# Exploring a minibinder interface through side-chain substitutions

The target is cytokinin riboside 5'-monophosphate phosphoribohydrolase from Bacteroidota.

Target sequence: MNICVFCSSSNAINDKYFEAAQNLGELIGKGGHNLINGGANVGLMEAATIAASKAGAKTVGIIPERMIGRSLASNNSHEVIITTDMMERKAQMRDMSDAFIALPGGFGTLEEILEVITLRQLSYHHKPIVFVNTNNFFDHLFKQFELSYVELFAKDIYRQLYFVAETPEEAMKYIENYEEVELDSKWFKVPEK

Starting binder sequence: GVKTMRLTAEEAQAYQREVVGDFPELDRLSALRTEYAGMSAEEREAFRQSLRENGDPFAAYFN

Predicted starting complex, target first:
């Protein structure tokens, strides 16, 4: 499977997050999968890329042209896709990938994982989406989701749009055993023929 | 306009050098970042300490 990982591109973060990124990368490679990410040579992103490559995965980095001079491309990406802009980068990451994982990160990580959740909600895809909740990093985000369900801004069934893993091992087990779940559509379904 | 490019690692490095130019300091930073990303927690702590003790200009990139 092609597994997309969204995560931080900073080396100024706590070491505990690096261990989870390294373990996830290793599990992707040992599982016979490929890694898709943002392709930067820094932070959790590079840690996952190195570990996956060492464990036998093909690694693909997707970088918008504007960012080439700011976020040096990883030498550990077997393929690099340079896109015209950020919108195309996100589209390429989604279209190439069979599953999506968020490790802890900043606004870019949150924006990326929420986009794939929204697209699944709207039936643009049916792919598995996982948070790896290292150190309970995402707990405040999940409290905000709970308010959205309680206040009726989102249907209760939408809790099934994502899975919360405590560890990289749990995330990979979920993805490898994933069975597609059809959810009630927010939108009118278009007949296939 | 720039079109989407699909490059090998080697081609991407050549393209990046064309955009950034020949900056040995950036080459060194890139090598330090790659080394750091493969380290254990103990190795990362020792690496950060070594950069600070030696007055390395890149120490602030690895807090």
């Amino acid at each position: 499977m092609n597994i997309c990982v969204f995560c931080s591109s900073s080396n100024a973060i706590n070491d505990k997050y690096f261990e989870a990124a390294q373990n996830l990368g290793e599990l992707i490679g040992k599982g016979g999968h490929n890694l898709i990410n943002g392709g930067a040579n820094v932070g959790l992103m590079e840690a996952a890329t190195i570990a996956a490559s060492k464990a036998g995965a093909k690694t693909v980095g997707i970088i918008p042209e504007r960012m080439i001079g700011r976020s040096l491309a990883s030498n550990n990406s077997h393929e690099v896709i340079i896109t015209t802009d950020m919108m195309e980068r996100k589209a390429q990451m989604r279209d190439m990938s069979d599953a999506f994982i968020a490790l802890p990160g900043g606004f870019g990580t949150l924006e990326e994982i929420l986009e794939v959740i929204t697209l699944r909600q709207l039936s643009y895809h049916h792919k598995p989406i996982v948070f790896v909740n290292t150190n309970n990093f995402f707990d405040h985000l999940f409290k905000q989701f709970e308010l959205s369900y309680v206040e009726l801004f989102a249907k209760d069934i939408y809790r099934q749009l994502y899975f919360v893993a405590e560890t990289p091992e749990e995330a990979m087990k979920y993805i490898e055993n994933y069975e597609e779940v059809e959810l009630d559509s927010k939108w009118f379904k278009v007949p296939e023929k | 306009g720039v079109k989407t490019m699909r490059l090998t690692a080697e081609e991407a490095q050549a393209y990046q050098r064309e955009v950034v130019g020949d900056f040995p300091e950036l080459d060194r930073l890139s090598a330090l970042r790659t080394e750091y990303a493969g380290m254990s927690a103990e190795e990362r702590e020792a690496f950060r300490q070594s950069l600070r003790e030696n007055g390395d200009p890149f120490a602030a990139y690895f807090n």

All structures here are predicted, and every binding outcome is computed from them rather than measured.

## Trial 1

Problem: What happens with asparagine in place of the binder's Gln13 and tyrosine in place of its Arg48?

Solution: Binding is predicted to weaken, so the starting design remains the reference, the best so far. Gln13 originally hydrogen-bonds to target Asn75, and Arg48 forms a salt bridge with target Asp15. The variant cannot be placed reliably, leaving its contacts unknown.

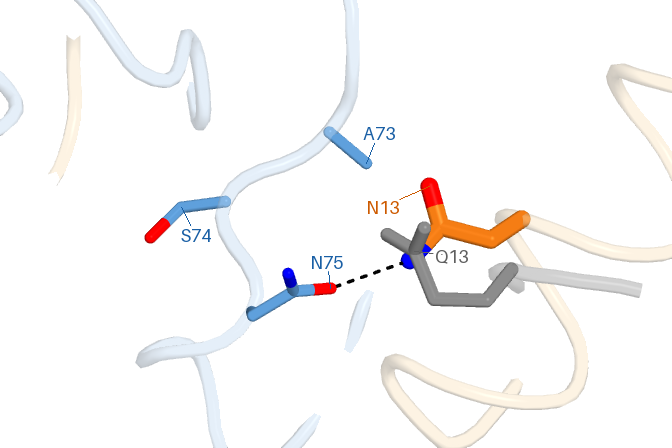
Asparagine (orange) in place of Gln13 (gray), beside target Ala73, Ser74 and Asn75 (blue). Each close-up shows one of several predicted models, with close polar atoms joined by dashes; the text follows the consensus of the predictions, so the two can differ.

## Trial 2

Problem: What about isoleucine in place of Val2, alanine in place of Ser30 and lysine in place of Ala41?

Solution: Predicted binding is essentially unchanged, and the reference stays. The three positions keep their respective target partners, Glu65, Asn41 and Asp15. Alanine lacks serine's hydroxyl but hydrogen-bonds through its backbone.

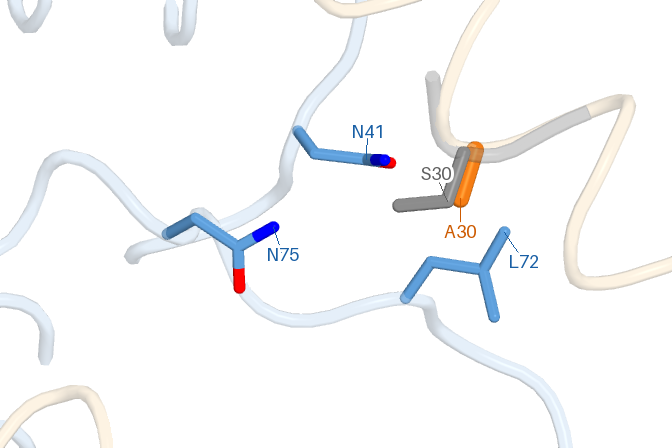
Alanine in place of Ser30, near target Asn41.

## Trial 3

Problem: How does the binder fare with phenylalanine in place of Gln16 and asparagine in place of Arg33?

Solution: A large predicted gain makes this the reference. Arg33 packs against target Asn41 and Val42; Asn33 keeps that packing and adds hydrogen bonds to target Asn11 and Asn41. A short amide, both donor and acceptor, plausibly suits these polar loops. Phe16 still touches target Ile68 but loses a hydrogen bond to target Ala73. Neither substitution is tested alone.

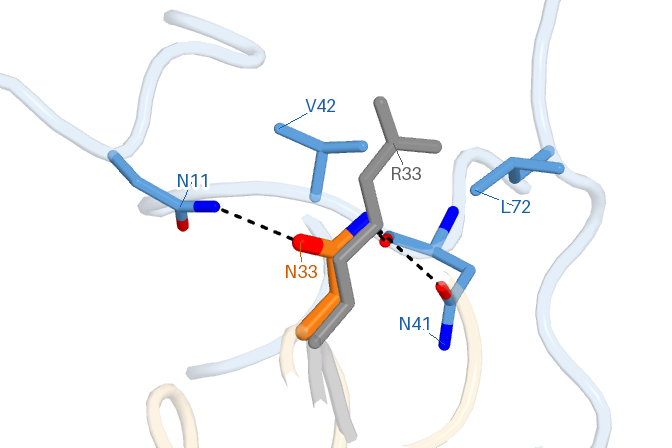
Asparagine in place of Arg33, with target Asn11, Asn41 and Val42.

## Trial 4

Problem: What follows from serine in place of both Ala12 and Ala37?

Solution: The calculation disfavors the pair. Both serines keep the alanines' contacts, but binder Thr34 loses its hydrogen bond to target Glu46. Hydroxyls may be costly to bury against nonpolar target Val80 and Ala47.

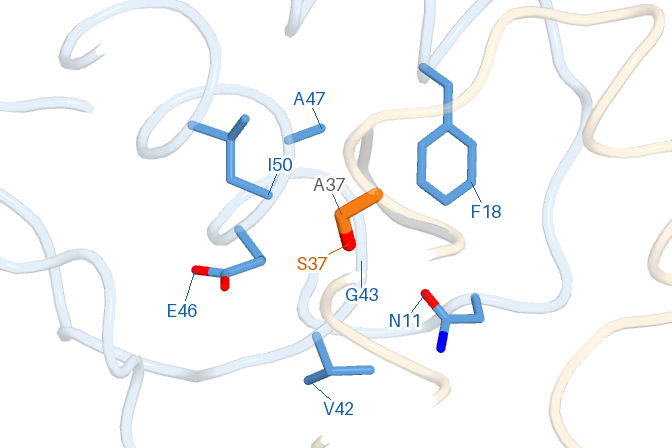
Serine in place of Ala37, near target Glu46 and Ala47.

## Trial 5

Problem: What about leucine in place of Met5, valine in place of Asn33 and lysine in place of Arg44?

Solution: The modelled interaction gets much weaker, with no dependable bound structure. Valine cannot reproduce Asn33's side-chain hydrogen bonds, and lysine may imitate arginine poorly at target Asp15, though both explanations are inferences.

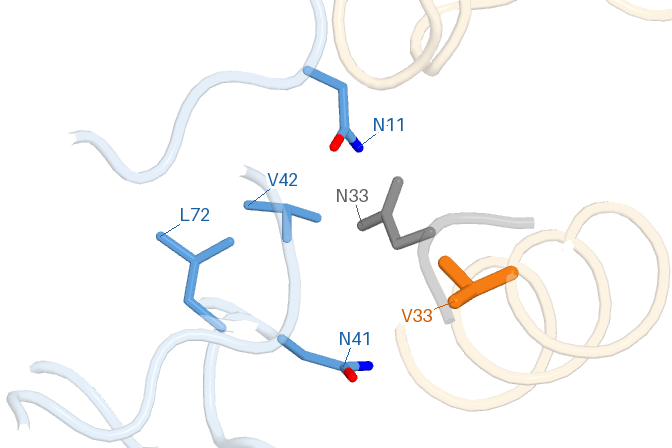
Valine in place of Asn33, near target Asn11 and Asn41.

## Trial 6

Problem: What comes of phenylalanine in place of both Val2 and Tyr36, with lysine in place of Tyr61?

Solution: This design is predicted to bind more tightly and becomes the reference. Val2 has no consistent contact in the preceding reference, whereas Phe2 lies against target Glu65, Ile82, Thr83 and Thr84. Phe36 retains packing against target Asn11 and Phe18, and position 61 stays peripheral. The broad ring at position 2 is a plausible contributor, though its effect is not isolated.

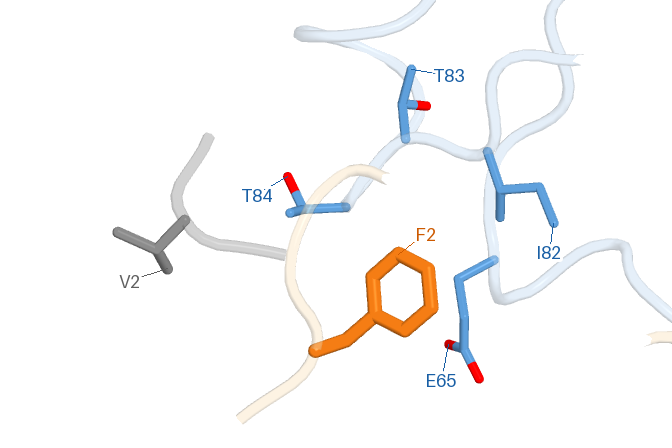
Phenylalanine in place of Val2, with the old binder overlaid on the new pose, beside target Glu65, Ile82, Thr83 and Thr84.

## Trial 7

Problem: What happens with glutamine in place of both Phe16 and Met39, plus serine in place of Asn63?

Solution: The modelled interaction gets stronger, and all three carry forward. Restored Gln16 packs against target Ile68 and Leu72 while hydrogen-bonding to the target's Ala73 backbone, which a phenyl ring cannot do. Gln39 preserves a backbone bond to target Gln22, and Ser63 only grazes the target. Binder Gln13 and Arg44 also gain hydrogen bonds, so the benefit may be distributed.

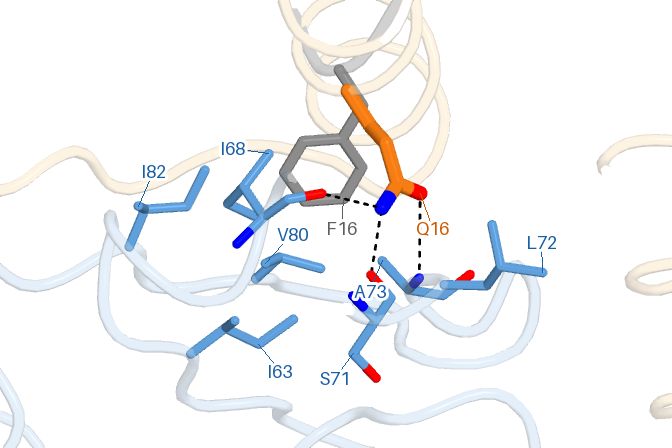
Glutamine in place of Phe16, with target Ile68, Leu72 and Ala73.

## Trial 8

Problem: What about serine in place of Ala9, with arginine in place of both Ser30 and Lys61?

Solution: The calculation shows no clear preference, so the reference stands. Ser9 and Arg30 add hydrogen bonds to the target backbone at Asn75 and Ala73, respectively. Binder Arg6 loses its salt bridge to target Glu79, perhaps offsetting them.

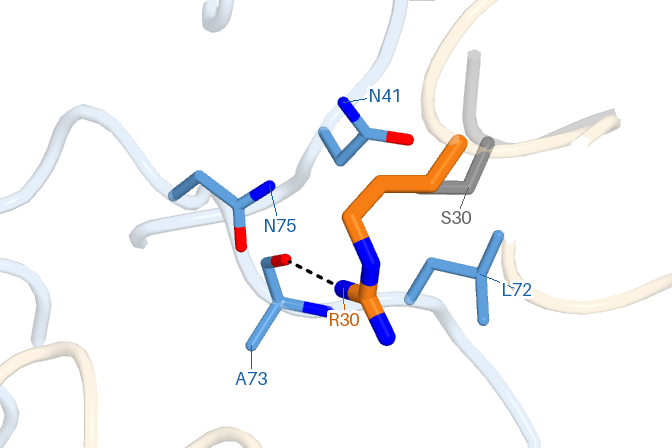
Arginine in place of Ser30, near target Asn41 and Ala73.

## Trial 9

Problem: How do lysine in place of Thr4, alanine in place of Leu7 and asparagine in place of Ala37 fare?

Solution: They bring a large predicted loss. Ala7 keeps the backbone pairing with target Val80 but lacks leucine's reach to target Ile82, which binder Tyr15 also stops touching. Lys4 trades a hydrogen bond with target Glu88 for one with Gln92, and Asn37 adds one to target Asn11. These polar contacts may compensate poorly for lost hydrophobic packing.

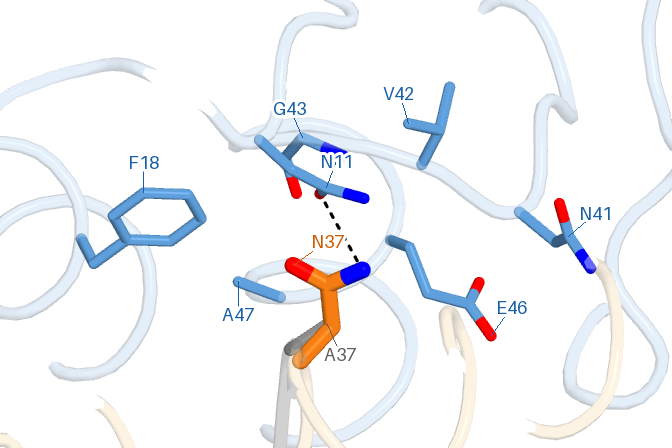
Asparagine in place of Ala37, near target Asn11, Glu46 and Ala47.

## Trial 10

Problem: What about isoleucine in place of Ala12, glutamate in place of Gln13 and asparagine in place of Phe62?

Solution: The calculation strongly disfavors them and yields no trustworthy arrangement. Isoleucine might crowd target Val80, glutamate cannot donate glutamine's hydrogen bond to the target's Ala73 backbone, and asparagine removes a ring that rests on target Asn11.

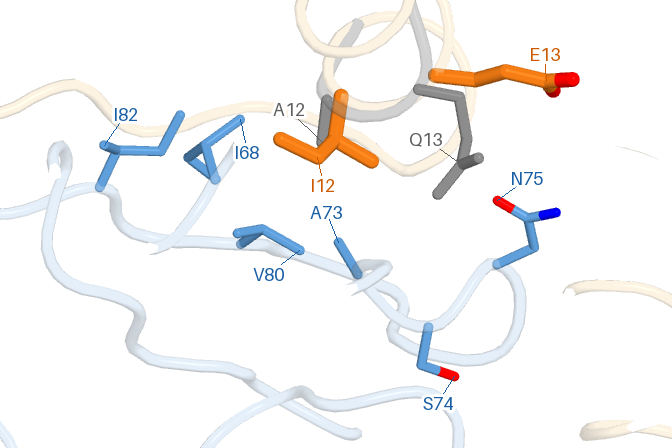
Isoleucine in place of Ala12 and glutamate in place of Gln13, near target Ala73, Asn75 and Val80.

## Trial 11

Problem: What follows from leucine in place of Met5, methionine in place of Gln16 and valine in place of Ser63?

Solution: The variant is predicted to bind more weakly. Leu5 and Val63 reproduce their predecessors' contacts. Met16 keeps target Ile68 but loses Leu72 and the Ala73 hydrogen bond, suggesting that the amide is useful here.

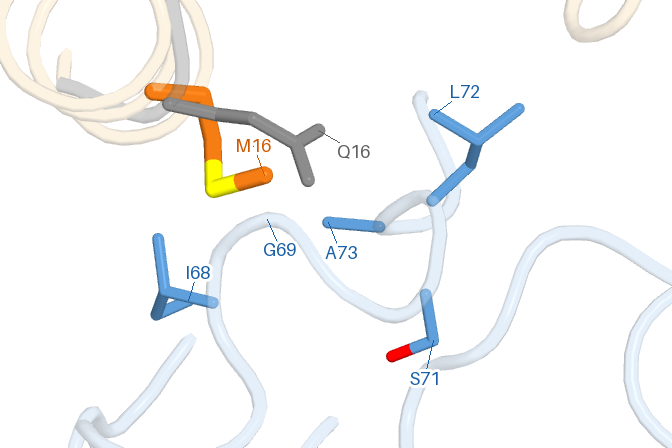
Methionine in place of Gln16, with target Ile68, Leu72 and Ala73.

## Trial 12

Problem: What happens with leucine in place of Phe2, valine in place of Thr4 and aspartate in place of Arg44?

Solution: Predicted binding falls sharply, and the binder's placement becomes uncertain. Aspartate could repel target Asp15, formerly Arg44's salt-bridge partner. Valine lacks the hydroxyl that Thr4 offers target Glu88, and leucine has less surface than Phe2.

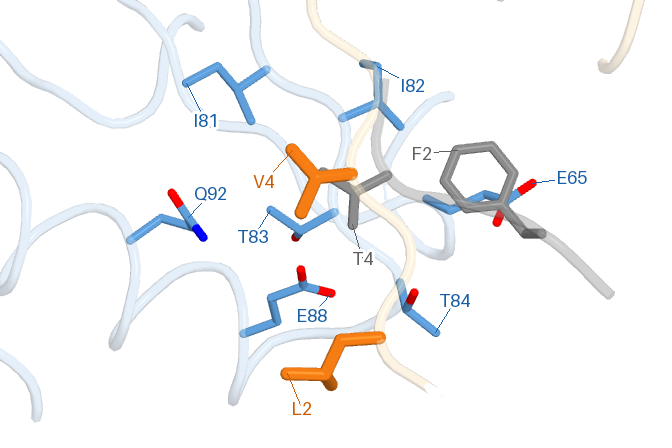
Valine in place of Thr4 and leucine in place of Phe2, near target Glu65, Thr83 and Glu88.

## Trial 13

Problem: What about alanine in place of Met5, arginine in place of Ala9 and histidine in place of Phe62?

Solution: The predicted loss is large. In the reference, Met5 covers target Ile82 and Phe62 meets target Asn11. Smaller or more polar replacements may weaken that packing, but there is no reliable structure to check.

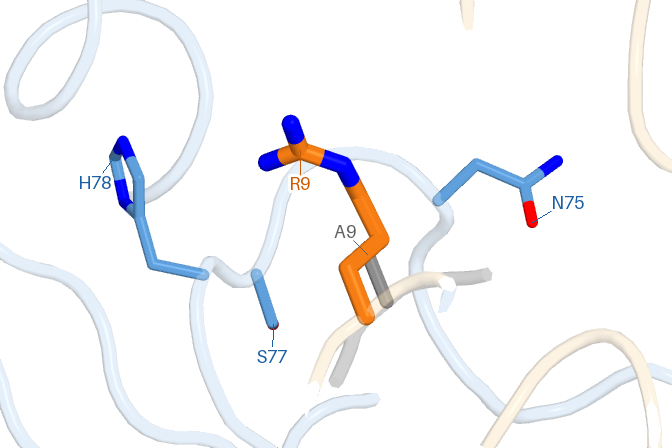
Arginine in place of Ala9, near target Asn75, Ser77 and His78.

## Trial 14

Problem: How do glutamate in place of Arg6, methionine in place of Phe36 and isoleucine in place of Ala37 fare?

Solution: They are heavily disfavored by the calculation, which settles on no convincing complex. Glutamate may repel Arg6's target partner Glu79, methionine removes a ring beside target Phe18, and isoleucine may crowd target Glu46 and Ala47.

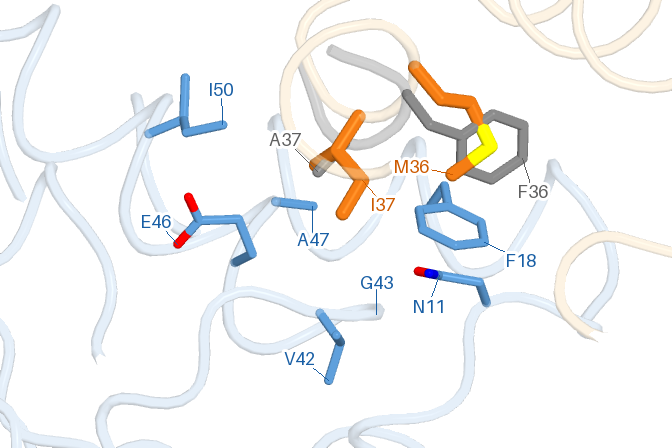
Isoleucine in place of Ala37 and methionine in place of Phe36, near target Phe18, Glu46 and Ala47.

## Trial 15

Problem: What comes of tryptophan in place of Gln16, tyrosine in place of Thr34 and glutamine in place of Gly38?

Solution: Much weaker binding is predicted. Trp16 reaches target Gly69, Tyr34 and Gln38 meet target Ile50, and Gln38 bonds to target Lys54. However, hydrogen bonds vanish from position 16 to target Ala73 and from position 34 to target Asn41 and Glu46. Binder Ser30 and Asn33 also lose bonds to Asn41, suggesting that bulk disrupts this polar network.

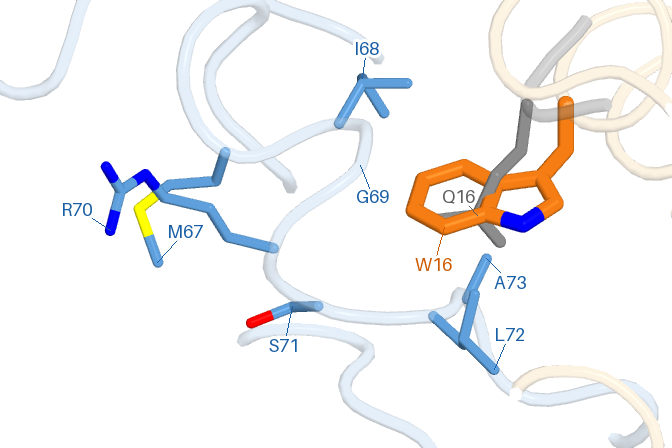
Tryptophan in place of Gln16, with target Ile68, Gly69 and Leu72.

## Trial 16

Problem: What about threonine in place of Gln13 and asparagine in place of Arg48?

Solution: The modelled interaction gets weaker. Thr13 still hydrogen-bonds to target Asn75 but loses the packing there and the bond to target Ala73. Neutral Asn48 gives up the salt bridge with target Asp15. Reach and charge may both matter.

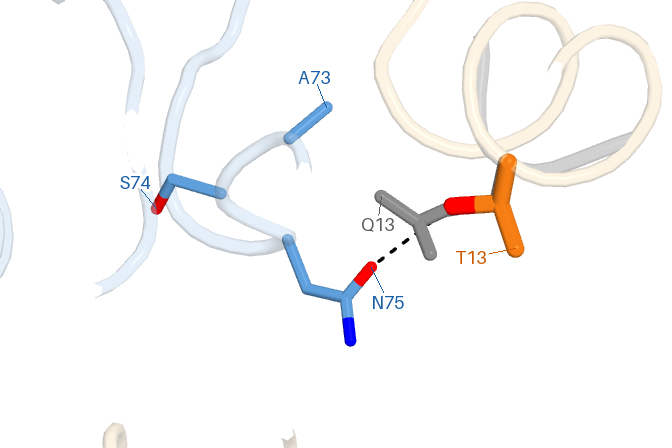
Threonine in place of Gln13, near target Ala73 and Asn75.

## Trial 17

Problem: What happens with methionine in place of Arg6, tyrosine in place of Ser30 and asparagine in place of Arg48?

Solution: The result is a steep predicted loss. Tyr30 adds packing and hydrogen bonds along the target loop from Leu72 to Asn75, and Met6 still touches target Ile81. Losing the salt bridges to target Glu79 and Asp15 may outweigh those contacts.

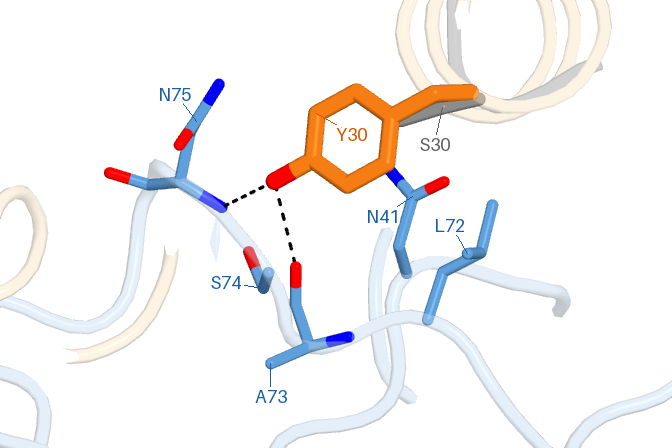
Tyrosine in place of Ser30, with target Asn41, Leu72, Ala73 and Asn75.

## Trial 18

Problem: What follows from leucine in place of both Phe2 and Gln39, with arginine in place of Ala9?

Solution: The calculation disfavors the combination. Arg9 gains hydrogen bonds to the target backbone, and Leu39 keeps its backbone bond to target Gln22. Leu2 loses the ring's contacts with target Ile82 and Thr83, a possible cause.

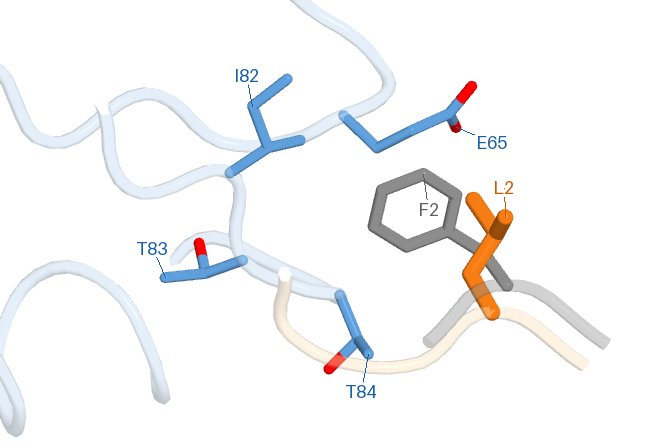
Leucine in place of Phe2, near target Glu65, Ile82, Thr83 and Thr84.

## What the target wants from a binder

The best design comes from trial 7 and is predicted to bind far more tightly than the start. It carries Phe2, Asn33, Phe36, Gln39, Lys61 and Ser63, with the original Gln16 restored.

Final binder sequence: GFKTMRLTAEEAQAYQREVVGDFPELDRLSALNTEFAGQSAEEREAFRQSLRENGDPFAAKFS

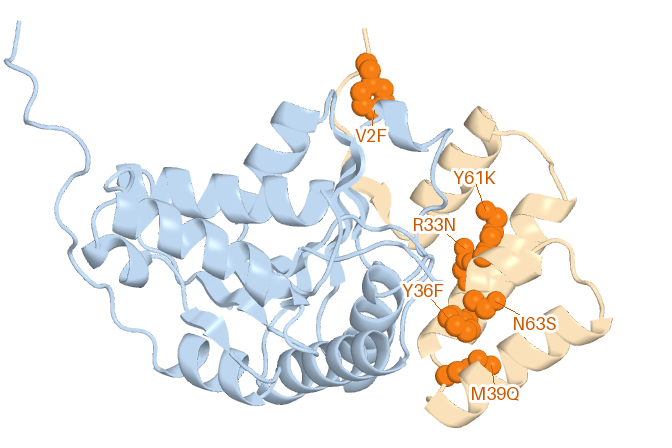
The final complex, with the target pale blue, the binder pale orange and side chains that differ from the start as orange spheres.

Because substitutions come in groups, individual preferences are inferences. Along the target strand containing Val80 and Ile82, the predictions favor backbone pairing and substantial hydrophobic side chains at binder positions 5 and 7, flanked by an aromatic ring at 2 and threonine at 4.

At the target's loops, they favor hydrogen-bonding groups of suitable length: binder Gln13 and Gln16 beside target Ala73, and binder Asn33 and Thr34 beside target Asn41. The favored design also sets arginines at 6, 44 and 48 against target Glu79 and Asp15, and rings at 36 and 62 against target Asn11.

The predictions argue against combinations that remove those positive charges, trim the strand's hydrophobic packing, enlarge binder Ala12 or Ala37, or force bulk into the polar network, even when new contacts appear elsewhere.